# Fitting a helical minibinder to the DNA mimic protein DMP19

A surface that mixes acidic, basic and greasy side chains is awkward to bind. A partner has to cover the nonpolar patches while giving each charged group it buries something to replace the lost water. That is the problem at this site on a DMP19 C-terminal domain-containing protein from Actinomycetes, where several helices and a charged loop face a 66-residue, three-helix minibinder.

Target sequence: MTPLIDALTVRAIHAYEREDASALPGLRSLGAVMALHGISENGGLVGGGIENRFFSENVPSIDDAVEGYRWLGLSDVAGLVARARDEYLRFRPTGREELSDADAALWDQLDSEFFRVAHLERLEAAVAARLHQIAPELLPS

Starting binder: VTEDEIRKEKLIRLILNSSEEDGRQAKHYKEVVRKSKSSAERAEARKKVQEILANQQAQLNAVLDE

Here is the predicted structure of the unmutated complex.
Amino acid sequence: MTPLIDALTVRAIHAYEREDASALPGLRSLGAVMALHGISENGGLVGGGIENRFFSENVPSIDDAVEGYRWLGLSDVAGLVARARDEYLRFRPTGREELSDADAALWDQLDSEFFRVAHLERLEAAVAARLHQIAPELLPS
Amino acid sequence: VTEDEIRKEKLIRLILNSSEEDGRQAKHYKEVVRKSKSSAERAEARKKVQEILANQQAQLNAVLDE
């Protein structure tokens, strides 16, 4: 059950994607995280979350998600996303390289670790702990 | 949360994850970018990947702007 994530995803992604200066910085941070998480669910962290952002010329959104996870206190997830970006640039510095067997295994390992640690229940707990800085109107009076 | 907010959240998750067909097409054209010896074919395939991703973003934007 992720009721806060369910309630906030649209607002958070809107605040991030539209660079809404009137939104709390925490809401924009959540938006960056949710956008990366959503893309990664289909194609995995490296192929979905990282490589697609290079192809769409939206590389800064990767860094925004890293900082968003870190702000939410999910430093292990933030480190994993940053590592995946760095390893992707080594794997495919031009986007066209064939991976060695070792690099293909590392790609799969990064994807597996992301799915293991970046589940939405962790995000729900992190949002609840910081709700005043994300959406204070949802706090009990 | 309203029923409308729940519906929009589900639509955004669907759009961000893209259909399986869009995922297969993007993977196909990425392979063409990597493997083709034709400069024109690689350029067209890269453009196809960018179009698929841009369409996904446009669908997301449409939900966000409603």

Every structure and outcome here is computed, with each verdict coming from the score of a predicted interface and none from an experiment. Each variant is built on the baseline, meaning the best design so far, and compared with it. Substitutions are always in the binder.

## L53K

Leu53, in the binder's third helix, becomes lysine. The starting design has no reliable placement on the target, so the leucine's partners are unknown. The modelled interface deteriorates, and leucine stays. A charge may be unwelcome here, but the variant's placement is too uncertain to say.

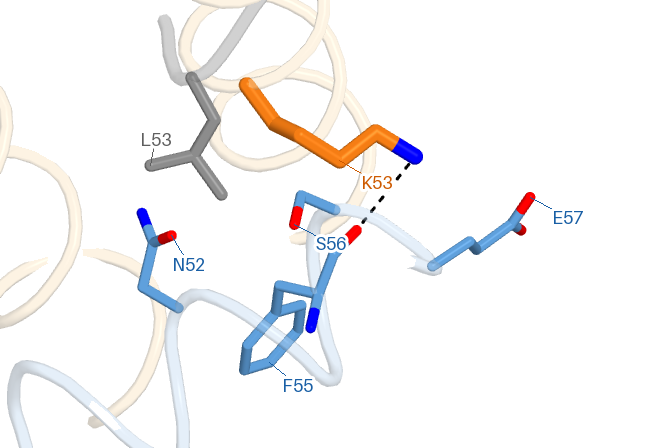
L53K near target Asn52, Phe55, Ser56 and Glu57, with the old side chain in gray, the new one in orange and target residues in blue. Here and below, any dashes link polar atoms that lie close in one sampled model; the description keeps to bonds found in a majority of the models.

## K8I and L53F

Binder Lys8 in the first helix becomes isoleucine, and Leu53 becomes phenylalanine. Neither has dependable contacts beforehand. The variant is inferior by the score and is dropped. The binder still does not dock convincingly, leaving no structural explanation.

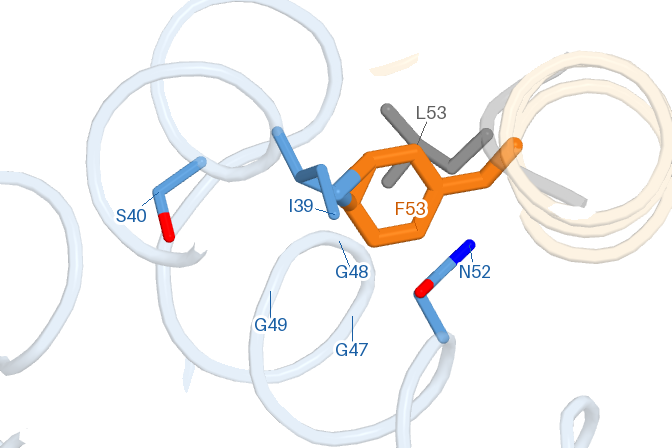
L53F among target Ile39, Ser40, Gly47, Gly48, Gly49 and Asn52, with the old binder overlaid on the new pose.

## K30L and Q57H

Leucine replaces Lys30 in the binder's second helix, and histidine replaces Gln57 in the third, both with undefined partners. The modelled interface deteriorates, so neither is kept. With the pose unresolved, the lost charge and the new ring cannot be judged separately.

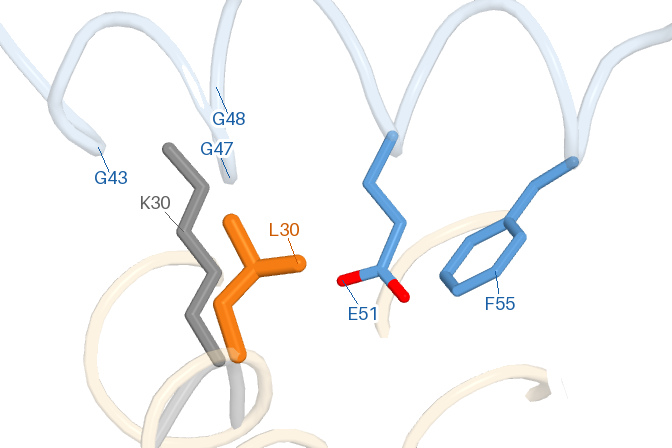
K30L near target Gly43, Gly47, Gly48, Glu51 and Phe55, with the old binder superposed on the new pose.

## L53F and L60M

Two leucines of the binder's third helix, Leu53 and Leu60, become phenylalanine and methionine. What they touch is uncertain. By the score, the result is about level with the baseline, which stands. Both positions remain hydrophobic, which may be why little changes.

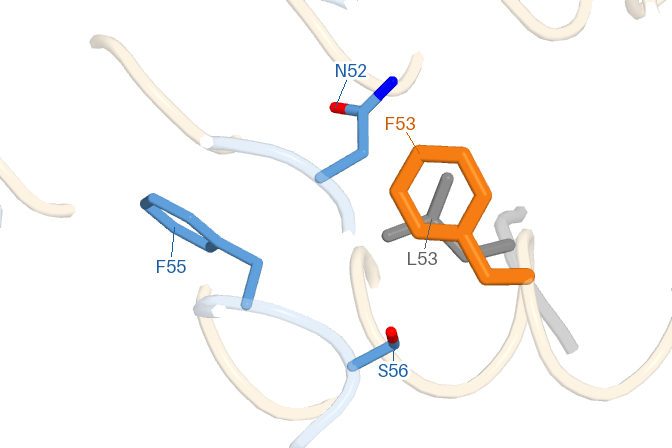
L53F beside target Asn52, Phe55 and Ser56.

## E9F and R46Q

Binder Glu9 in the first helix becomes phenylalanine, and Arg46 in the third becomes glutamine. Neither charge has an assignable partner. This pair is inferior by the score and is set aside. No trustworthy pose emerges to show why.

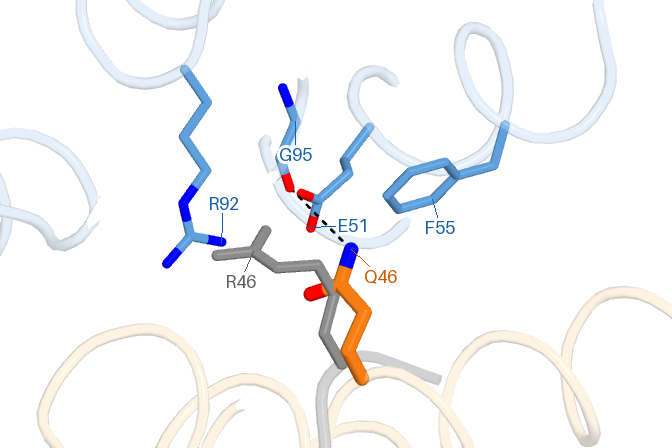
R46Q near target Glu51, Phe55, Arg92 and Gly95, with the old binder overlaid on the new pose.

## Q57F and L60K

Binder Gln57 becomes phenylalanine and Leu60 becomes lysine, reversing the polar and nonpolar character of positions about a helical turn apart. Their original contacts are unknown. The modelled interface deteriorates, and the starting design remains the baseline. The docking is too doubtful to supply a reason.

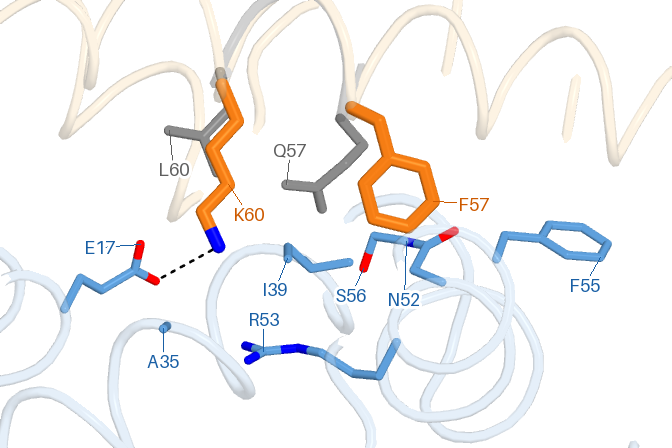
Q57F and L60K with target Glu17, Ala35, Ile39, Asn52, Arg53, Phe55 and Ser56, the old binder superposed on the new pose.

## E9A

Binder Glu9, with no established partner, becomes alanine. The modelled interface improves greatly, and this variant becomes the baseline.

The binder now has a credible pose, with its Ala9 resting against target Thr9. A plausible reading is that this spot suits a small, neutral side chain. Glutamate would bring negative charge near target Asp6, whereas a methyl group lets the helix lie close. The earlier phenylalanine also removes the charge but may be too bulky, although R46Q clouds that comparison.

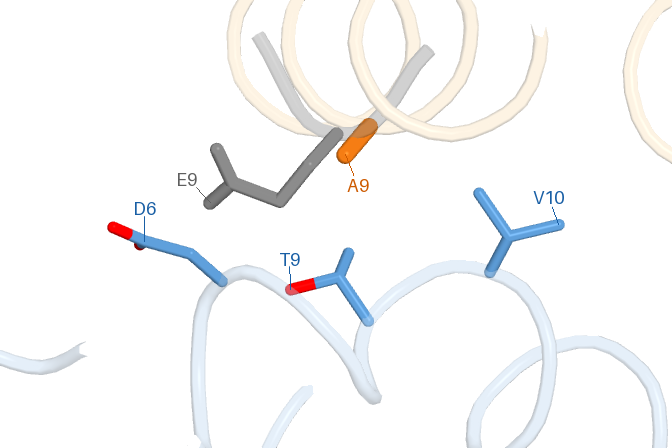
E9A beside target Asp6, Thr9 and Val10.

## V49Y

Val49, in the binder's third helix, lies against target Phe55 and is changed to tyrosine. The variant is inferior by the score, so valine stays.

The tyrosine still meets target Phe55, and binder Leu53 joins it there, but binder Lys30 loses its hydrogen bond to target Asn52. The larger ring may disturb the polar contacts next door.

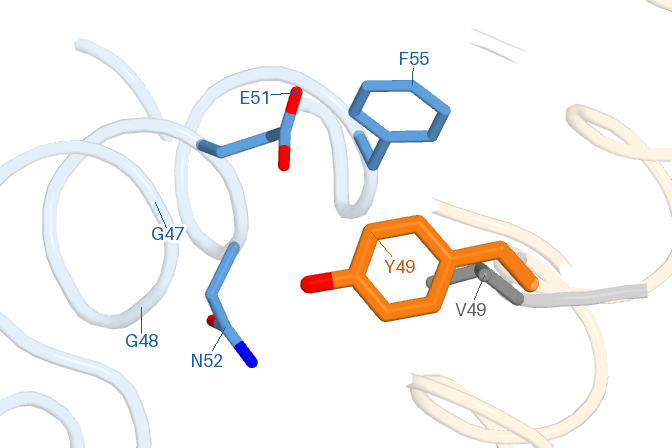
V49Y with target Gly47, Gly48, Glu51, Asn52 and Phe55.

## A9R and L16F

Binder Ala9, which touches target Thr9, becomes arginine. Binder Leu16, which covers target Gly38 and Ile39, becomes phenylalanine. The modelled interface deteriorates sharply, and both are discarded.

The arginine now leans on target Asp6, while the phenylalanine keeps the leucine's partners. Extra bulk may stop the first helix from seating closely, though either substitution could be responsible.

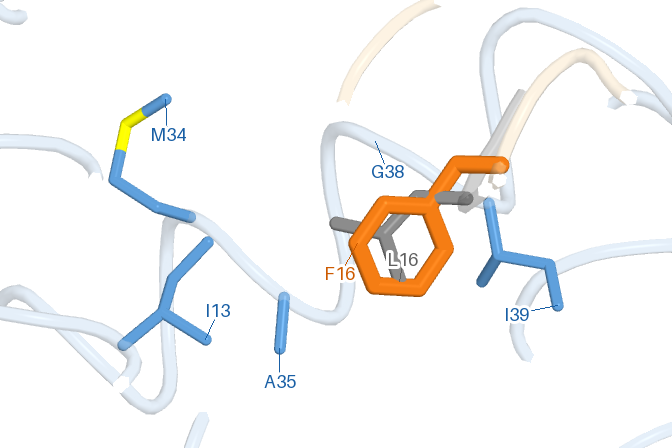
L16F among target Ile13, Met34, Ala35, Gly38 and Ile39.

## R42A

Arg42, in the binder's third helix, only grazes target Arg96 and is cut back to alanine. The modelled interface is essentially unchanged, and the baseline is retained.

Alanine is just as marginal a contact. Elsewhere, the backbone of binder Val33 gains a hydrogen bond to target Arg96, while binder Arg34 settles against the like-charged target Arg92. These effects may offset one another.

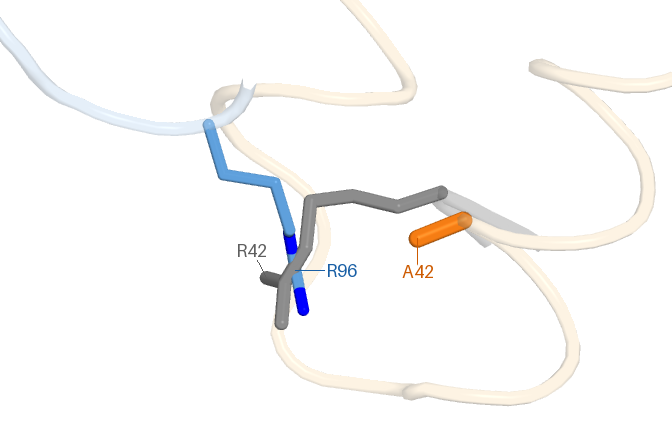
R42A beside target Arg96, with the old binder overlaid on the new pose.

## G23Q and R42A

Gly23, in the binder's second helix, has no consistent target contact and becomes glutamine. Binder Arg42, at the fringe of target Arg96, again becomes alanine. The combination is superior by the score, and both substitutions enter the baseline.

The glutamine only brushes target Asn42. The Val33 hydrogen bond and the like-charge approach of Arg34 recur in the binder, and its Asn17 gains a hydrogen bond to the backbone of target Gly38. Since R42A alone is neutral, G23Q probably makes the difference, alone or in concert with it. Replacing flexible glycine may steady the helix and help position its neighbors.

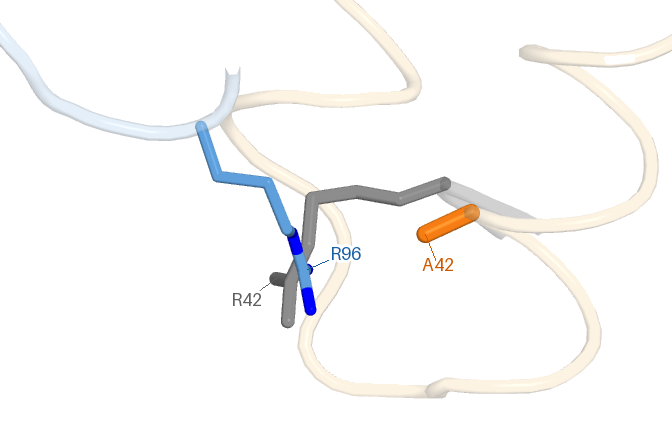
R42A and target Arg96, with the old binder superposed on the new pose.

## K30Q

Binder Lys30 lies along target Glu51 and Phe55, forming a salt bridge with that glutamate and a hydrogen bond to target Asn52. With glutamine in its place, the modelled interface deteriorates severely, so lysine stays.

Glutamine keeps the contacts with target Asn52 and Phe55 but cannot form the salt bridge, which passes to binder Arg34. The first helix also suffers: binder Glu5 loses target Arg11, binder Lys8 leaves target Val10, and binder Asn17 switches from the backbone of target Gly38 to that of Asn42. The lysine seems to help hold the whole binder in register.

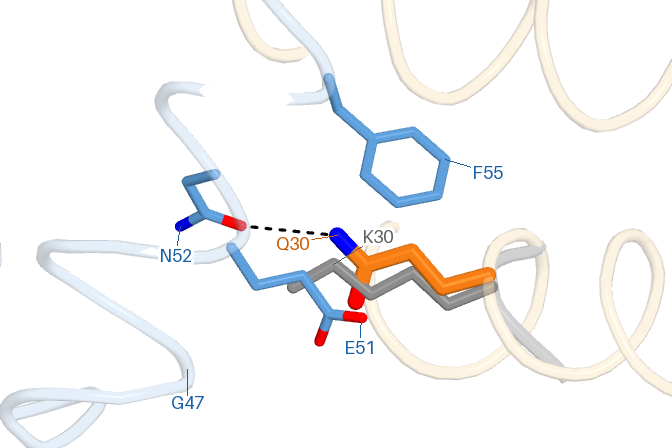
K30Q with target Gly47, Glu51, Asn52 and Phe55.

## K8M and S36D

Binder Lys8, which rests on target Val10, becomes methionine. Ser36, a binder loop residue whose backbone hydrogen-bonds to target Arg96, becomes aspartate. The variant is far inferior by the score and is not kept.

The backbone bond survives, but methionine hardly reaches target Val10. The binder's N-terminal end makes new contacts with target Asp6 and Ala7, while its Glu5 loses the salt bridge to target Arg11. Binder Asn17 and Arg46 also lose hydrogen bonds to the target backbone. This suggests a shifted fit, which cannot be pinned on either substitution.

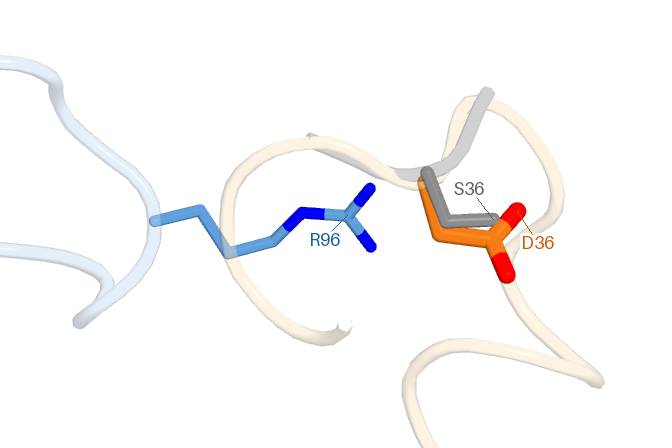
S36D beside target Arg96.

## K30R

Binder Lys30, the partner of target Glu51, Asn52 and Phe55, becomes arginine, keeping the positive charge. The modelled interface deteriorates steeply, and the baseline holds.

Arginine retains those interactions and also touches target Gly47, so the local contacts do not explain the loss. Farther off, binder Leu16 trades its packing against target Ile39 for a backbone hydrogen bond there and contact with target Ala35. As with glutamine, binder Glu5 and Lys8 lose target Arg11 and Val10. The likely lesson is that lysine's size and shape matter along with its charge.

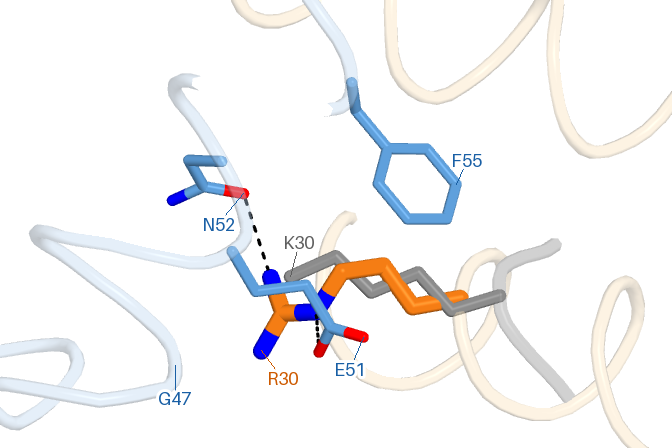
K30R with target Gly47, Glu51, Asn52 and Phe55.

## A26L and S39D

Ala26 in the binder's second helix becomes leucine, and Ser39 in the third becomes aspartate. Neither original residue makes lasting contact with the target. The modelled interface improves, and both are carried forward.

The aspartate forms a salt bridge with target Arg96, while the leucine just skims target Asn52. Pairing the loop arginine is an appealing explanation, but leucine may contribute too, and neither substitution is tested alone.

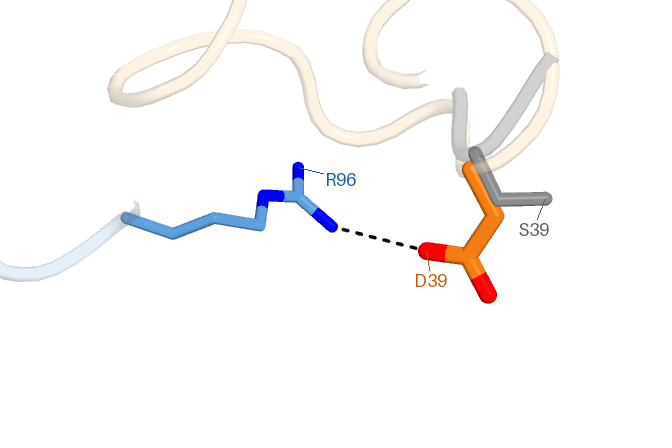
S39D beside target Arg96.

## V1Y and L16F

Binder Val1, against target Ala7, becomes tyrosine, and binder Leu16, over target Gly38 and Ile39, becomes phenylalanine. The result is inferior by the score, so neither is adopted.

Both rings reach farther, tyrosine adding target Leu138 and phenylalanine adding target Ile13 and Ala35. However, binder Arg13 switches its salt bridge from target Glu41 to Asp6, and binder Asn17 loses its hydrogen bonds to target Gly38 and Glu41. The added packing may come at the expense of that polar network, despite a new hydrogen bond from binder Ser18 to target Asn42.

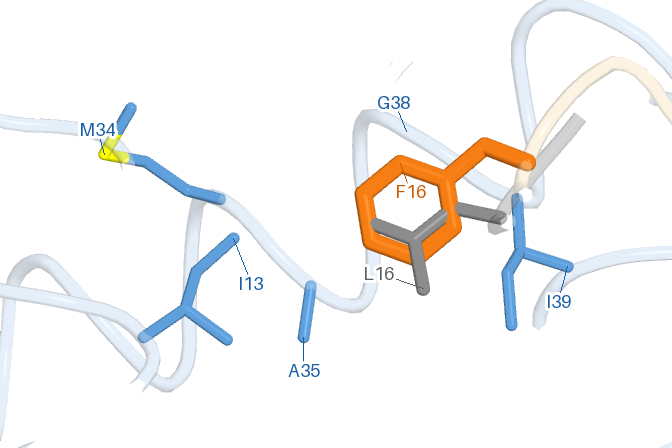
L16F among target Ile13, Met34, Ala35, Gly38 and Ile39.

## The design with E9A, G23Q, A26L, S39D and R42A

The best design in the series carries these five substitutions. It is far superior to the start by the score, and its interface is predicted with confidence.

Final binder: VTEDEIRKAKLIRLILNSSEEDQRQLKHYKEVVRKSKSDAEAAEARKKVQEILANQQAQLNAVLDE

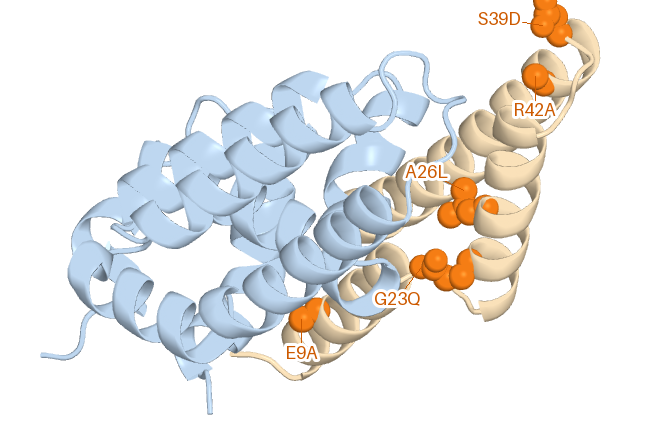
The whole final complex, with the target in pale blue, the binder in pale orange and side chains that differ from the start as orange spheres.

## What this target wants from a binder

Along the binder's first helix, the predictions favor a close fit: small, neutral Ala9 against target Thr9, Lys8 and Ile12 on target Val10, and aliphatic Leu16 over target Gly38 and Ile39. Polar contacts frame this strip, with binder Glu5 pairing with target Arg11, and binder Arg13 and Asn17 engaging target Glu41.

On the second helix, they favor lysine at position 30, where it serves target Glu51, Asn52 and Phe55 at once. In the target's loop, Arg96 is met by the binder's backbone at Val33 and Ser36 and by an acidic side chain at position 39.

The third helix supplies hydrophobic cover, with binder Val49 on target Phe55, Leu53 on target Asn52 and Ser56, and Leu60 and Leu64 around target Ile13. Binder Asp65 finishes it with a salt bridge to target Arg18.

The predictions argue against glutamine or arginine at binder position 30 and tyrosine at 49. More tentatively, they disfavor large or charged residues at 9, phenylalanine at 16 and glycine at 23. Extra contact area is not expected to help when it displaces well-placed salt bridges and hydrogen bonds.